Engineer: The target is an SDR family oxidoreductase from Chitinophagaceae.

Target sequence: MILAPDILPNMLEQKSGVIIHISTTSSQFPIWESTMAYSTAKSALNTYSKALATEVASKGIRVVTVSPGLTKTEAMVAFLGGYAKQANITVEEMTQKLFERVGSVPLGRMANPEETAELVYFLVSPAASYITGANLVIDGGNFPVVN

Starting minibinder: MPPFLIEVEDPEIRDVIKATLVSKAMAVAEEQQVELDENGDITKLATRDEKGNRVILEFGPDSIVIRRYPAQ

This is the structural model for those sequences.
Amino acid sequence: MILAPDILPNMLEQKSGVIIHISTTSSQFPIWESTMAYSTAKSALNTYSKALATEVASKGIRVVTVSPGLTKTEAMVAFLGGYAKQANITVEEMTQKLFERVGSVPLGRMANPEETAELVYFLVSPAASYITGANLVIDGGNFPVVN
Amino acid sequence: MPPFLIEVEDPEIRDVIKATLVSKAMAVAEEQQVELDENGDITKLATRDEKGNRVILEFGPDSIVIRRYPAQ
Repeated sequence: MILAPDILPNMLEQKSGVIIHISTTSSQFPIWESTMAYSTAKSALNTYSKALATEVASKGIRVVTVSPGLTKTEAMVAFLGGYAKQANITVEEMTQKLFERVGSVPLGRMANPEETAELVYFLVSPAASYITGANLVIDGGNFPVVN
Repeated sequence: MPPFLIEVEDPEIRDVIKATLVSKAMAVAEEQQVELDENGDITKLATRDEKGNRVILEFGPDSIVIRRYPAQ
């Protein structure tokens, strides 16, 4: 039995809790025409997350958004592999073309999904006790604005 | 750890977060109760933290929830 949506009343009763929303950098800097509905939904999530953080902070609840950039998921590997084959170039060359399309990735690689997971683990821990209402971008330096 | 909710729609990101949380929970626990779905994937993990508090993790299709119950 999996009952995710009912936890907020429990947190309010305990005056303690952390809510993490996983978003995307494309919600603040959309560059993919084919992902317009996804980027729009995630932008709404960012707004909701900030509003919720403000509403519940006095109740001892932190709400934080995490926005990953380019992440080396199986779907992304398959996407790049397919395009590299179609263009008759290496996956590494296609990856560099992707970096140019999004502007740059200063760290020079896509993130591993585990890097996002470690940030989330930190954020739900007491070590992050003063972090709420933030949208934490984890994108290897790609996102071109100070947030 | 406080109670928390992680809302995540991307199944691969969700699964990696789940694996990280399970791994860290199992590193400190002597006793664990695990529930599985029909595919053998963990849906619930009941364990204790290093202070003896009961910790229950629940893994849904787009969310991860942890509940904590203090030790006596």

Analyst: All structures and effects discussed here come from computation, not from experiment.

Engineer: Does F59Y lose or gain affinity relative to the starting design, our initial baseline?

Analyst: It is predicted to lose affinity. Position 59 lies in the binder's fourth strand, and neither ring makes lasting contact with the target. Binder P3 picks up target G17, but the contacts don't explain the loss, and F59 stays.

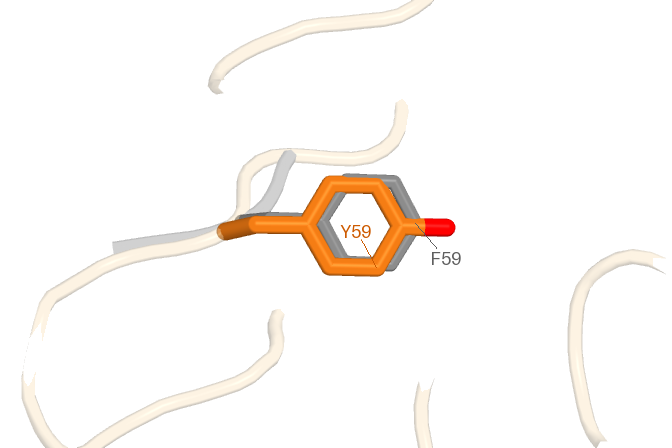
F59Y, with no target residue near enough to draw; close-ups show the old side chain in gray, the new in orange and target residues in blue. Each close-up shows one of several predicted models, with close polar atoms joined by dashes; the discussion ignores those that don't recur across predictions.

Engineer: Explain whether P3L/I17F gains or loses affinity compared with the baseline.

Analyst: It loses a great deal of predicted affinity. In the binder's first strand, leucine trades proline's contact with target S16 for I7, N10 and M11. In its first helix, F17 adds target I22 and T116 to A117 and V120. Meanwhile, binder I13 loses target P113, and binder M1 shifts from target Y121 and V124 to Q14 and S16. The bulky ring may displace the helix, though neither mutation is isolated. Both are dropped.

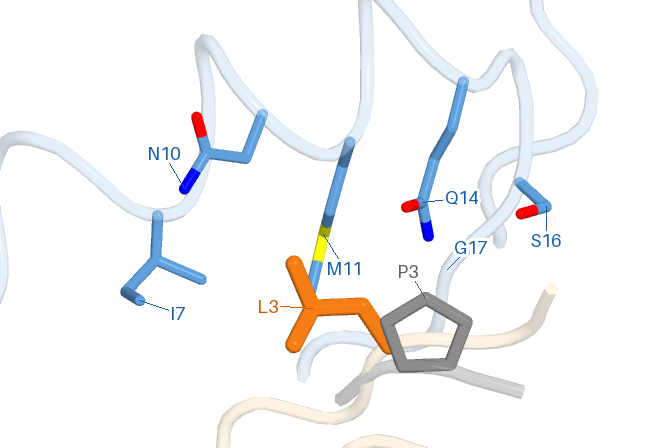
P3L beside target I7, N10, M11 and S16.

Engineer: Would V16I/I66P help or hurt the interaction?

Analyst: It would hurt badly, by prediction. On the binder's first helix, isoleucine meets target P113 and E114 just as valine does. In the fifth strand, proline gives up a faint contact with target I7, and neighbouring binder R67 loses I7 too. Proline lacks the backbone NH used in strand pairing, so it may distort the sheet, but the two effects can't be separated. The baseline stands.

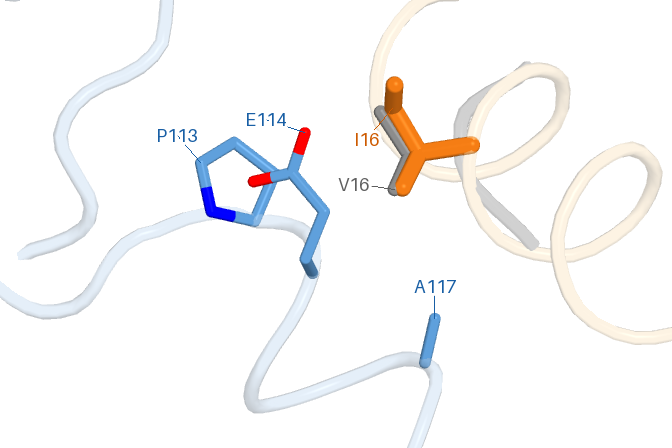
V16I with target P113, E114 and A117.

Engineer: Tell me whether I13V loses or gains affinity.

Analyst: Neither, in the model. I13, in the binder's first helix, rests on target P113, while the shorter valine only grazes T116. That contact with P113 seems dispensable, but with nothing gained, I13 stays.

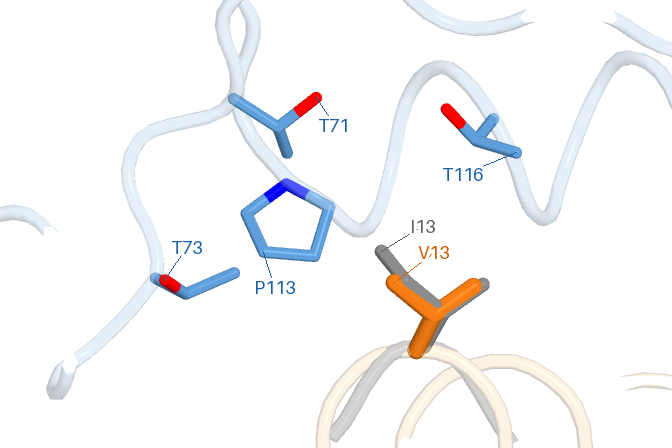
I13V near target T71, T73, P113 and T116.

Engineer: How does P3M compare with the baseline?

Analyst: It gains predicted affinity. Methionine keeps this strand position's backbone hydrogen bond to target V18 and leaves S16 for the helical patch of I7, N10 and M11. A flexible, nonpolar chain probably fits there well enough to offset binder M1 losing target Y121 and V124, and binder E9 losing its salt bridge to target K42. Leucine reaches this patch too, which casts suspicion on I17F in the earlier pair without proving it responsible. P3M joins the baseline.

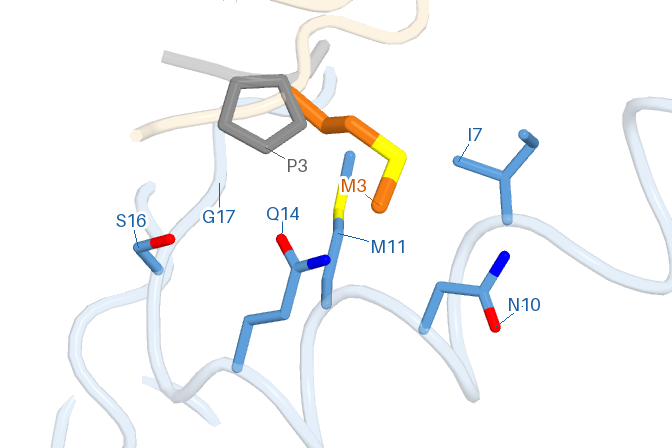
P3M with target I7, N10, M11 and S16.

Engineer: Would D62E help or hurt?

Analyst: Neither, really, as computed. The aspartate in this binder loop has no stable contact with the target, and glutamate only brushes the target's M1. The same charge with a longer reach seems to offer little here, so D62 stays.

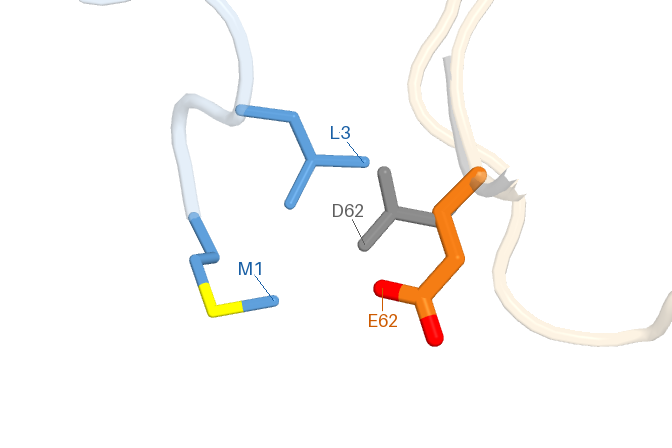
D62E near target M1 and L3.

Engineer: Does I6V lose or gain affinity relative to the baseline?

Analyst: The prediction is a loss. From the binder's first strand, I6 lies against target I20, I22 and V120. Valine keeps I20 and V120 but no longer reaches I22. Removing a methylene probably leaves this hydrophobic surface less well filled, so I6 is retained.

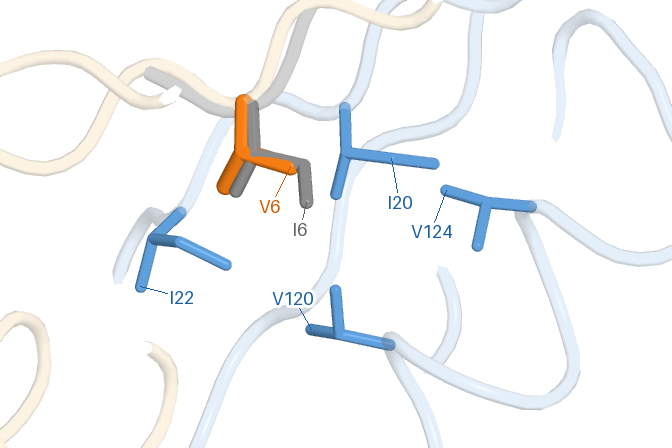
I6V among target I20, I22, V120 and V124.

Engineer: Explain whether M3Y gains or loses affinity.

Analyst: It loses affinity in the model. Tyrosine keeps the backbone bond to target V18 and the contacts with I7, N10 and M11, and it adds Q14. Touching more of the target evidently needn't mean fitting it better: a rigid ring may adapt to this patch less easily than methionine. M3 stays.

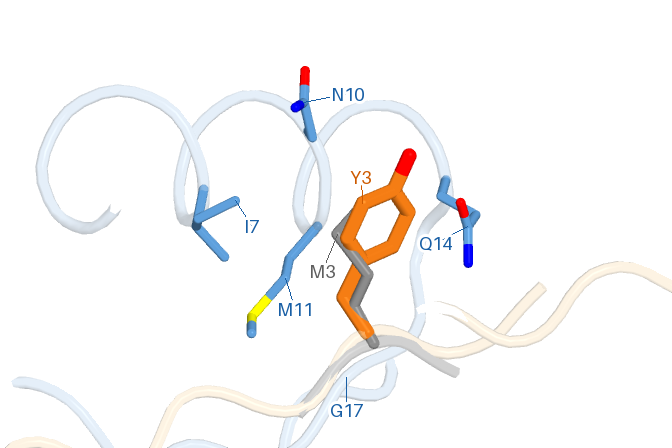
M3Y with target I7, N10, M11 and Q14.

Engineer: Would L5F help or hurt the interaction?

Analyst: It is predicted to make little difference. Either residue, in the binder's first strand, forms backbone hydrogen bonds to target V18 and I20 and leans on I7. Phenylalanine exchanges target I19 for L3, apparently an even trade of hydrophobic contacts. The baseline keeps L5.

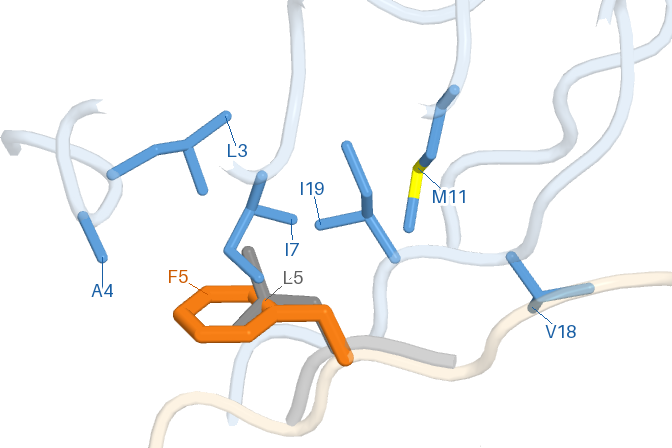
L5F beside target L3, I7, V18 and I19.

Engineer: Tell me whether P2H loses or gains affinity.

Analyst: It gains, according to the prediction. At the start of the binder's first strand, proline skims target S16 and G17, and histidine skims only S16, so the contacts don't account for the improvement. Replacing proline may let the backbone settle more comfortably. P2H is carried forward alongside P3M.

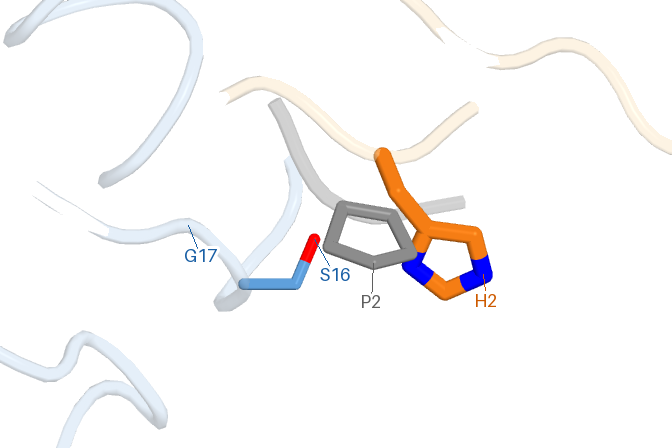
P2H next to target S16 and G17.

Engineer: How does F4Q/V16A compare with the baseline?

Analyst: Its predicted affinity is higher. In the first strand, glutamine keeps phenylalanine's contacts with target V18 and V124 and adds a hydrogen bond to the V124 backbone. On the helix, alanine keeps target P113 and releases E114. Binder H2 now hydrogen-bonds to target S16 and lies against G17, while binder M1 makes a backbone bond to target Q14. The added polar contacts may secure the strand's end, but neither mutation can take the credit alone. Both enter the baseline.

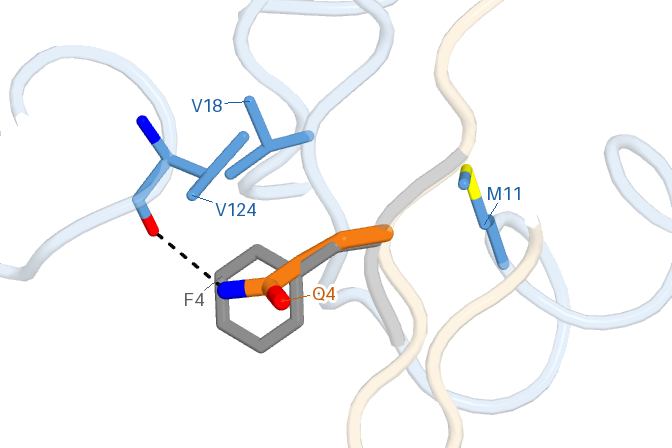
F4Q with target M11, V18 and V124.

Engineer: Would E12D/S63R help or hurt?

Analyst: Neither, by prediction. In the binder's first helix, aspartate still touches target T73 and E74 and bonds to the E74 backbone, but loses glutamate's bond to the A75 backbone. In the fifth strand, arginine forms a salt bridge with target D6, where serine has no regular partner. Binder I13, I17 and T20 lose target P113, I22 and A117, respectively, with I13 moving to P68. Gains and losses may cancel, or all may be minor. Neither mutation is kept.

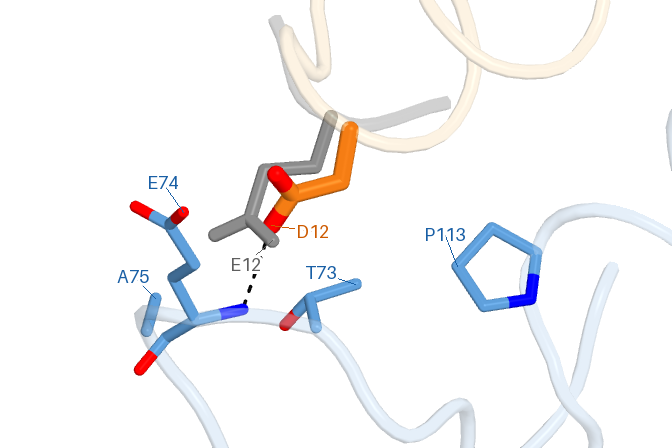
E12D near target T73, E74, A75 and P113.

Engineer: Does E7L/I13E lose or gain affinity?

Analyst: It is expected to lose affinity. Leucine preserves the first strand's backbone bonds to target I20 and I22 and adds contact with target M1 and L3, but gives up the hydrogen bond to H21. On the helix, E13 leaves target P113 and merely brushes I22, P68 and T71. Binder M1 also loses its bond to target Q14. A charge in largely nonpolar surroundings could be costly, though this pair doesn't isolate it. The baseline is unchanged.

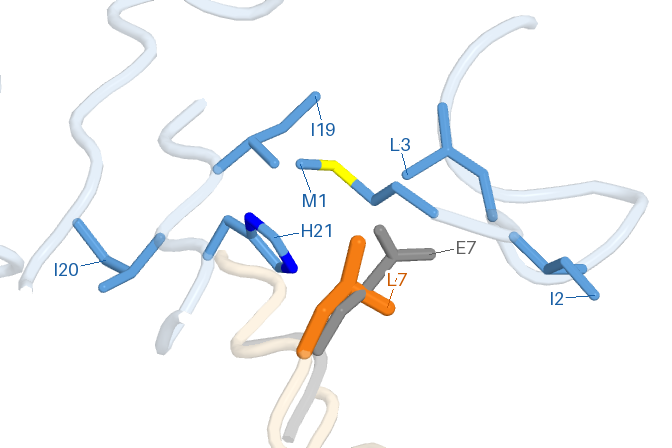
E7L with target M1, L3, I20 and H21.

Engineer: Explain whether E7V gains or loses affinity.

Analyst: Neither; predicted affinity is conserved. Valine, which suits strands, keeps the backbone bonds to target I20 and I22 and still touches H21, without hydrogen-bonding to it. That bond thus appears optional, making I13E the likelier source of the previous loss, although leucine may behave differently from valine. E7 stays.

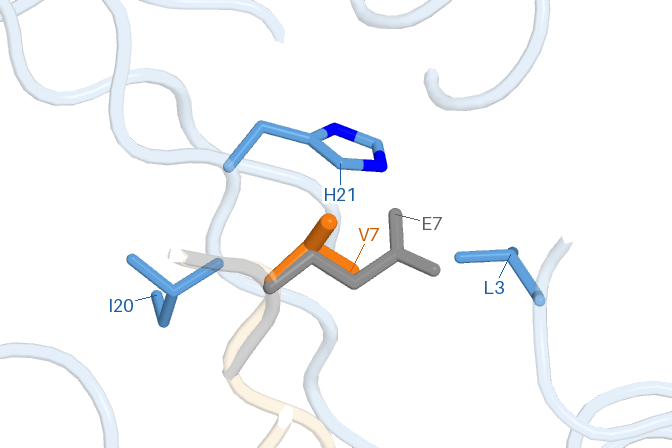
E7V beside target L3, I20 and H21.

Engineer: Would S63R alone help or hurt?

Analyst: The model shows no real change. This time the fifth-strand arginine only grazes target A4 and I7, and binder M1 loses its bond to target Q14. The salt bridge to target D6 doesn't recur, which suggests it is unreliable. S63 stays.

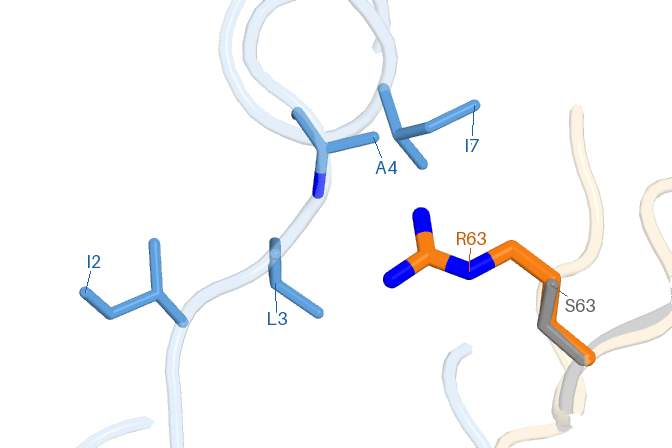
S63R near target I2, L3, A4 and I7.

Engineer: Tell me whether M1Q loses or gains affinity.

Analyst: It comes out about level in the prediction. At the binder's N-terminus, methionine's backbone bond to target Q14 gives way to glutamine's light contact with Q14 and S16, while binder E7 picks up target L3. The terminal bond probably contributes little. The baseline keeps M1.

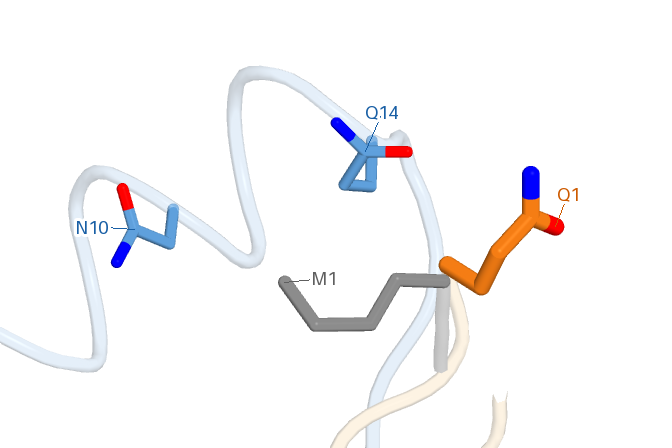
M1Q near target N10 and Q14.

Engineer: How does E12D alone compare with the baseline?

Analyst: Predicted affinity is about the same. The shorter helix residue again keeps target T73 and E74 and loses the bond to the A75 backbone, and either acid sits near the like charge of E74. Binder I13 moves from target P113 to P68, binder T20 loses target A117, and binder L5 and E7 gain target L3. Since S63R is also neutral alone, their combination probably hides no large opposing effects. E12 stays.

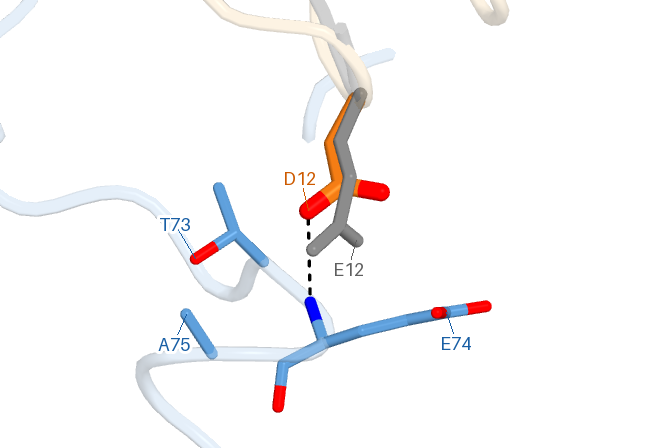
E12D with target T73, E74 and A75.

Engineer: Which design is best overall?

Analyst: The one carrying P2H/P3M/F4Q/V16A. It is predicted to bind far better than the starting design, and its interface is modelled with confidence.

Final sequence: MHMQLIEVEDPEIRDAIKATLVSKAMAVAEEQQVELDENGDITKLATRDEKGNRVILEFGPDSIVIRRYPAQ

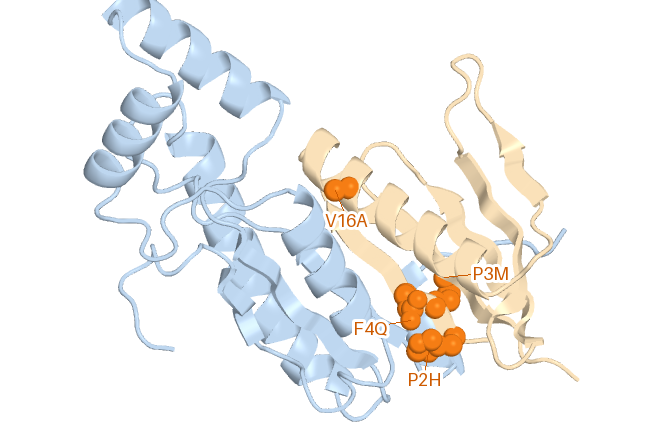
The whole final complex, with the target pale blue, the binder pale orange and side chains that differ from the start as orange spheres.

Engineer: What does this target want from a binder?

Analyst: The predictions favor a strand that pairs with the target's own, with binder positions 3, 5 and 7 making backbone bonds to target V18, I20 and I22. Along it, they favor flexible methionine at 3 against target I7, N10 and M11, and isoleucine at 6 over I20 and V120. Position 5 accepts leucine or phenylalanine, and 7 accepts glutamate or valine. Histidine is preferred to proline at 2, and glutamine at 4, reaching the target's V124 backbone, is favored together with alanine at 16.

The binder's first helix covers the neighbouring surface, with isoleucine or valine at 13, I17 against target I22, A117 and V120, and L21 and K24 on target Y121. Either acid serves at 12. Binder E9 and K24 form salt bridges with target K42 and E118, though neither is tested by mutation.

The predictions argue against tyrosine at 3 or 59 and against shortening I6 to valine. Phenylalanine at 17, glutamate at 13 and proline at 66 also look risky, though each appears only with another mutation. The substitutions at peripheral positions 1, 62 and 63 bring no predicted benefit.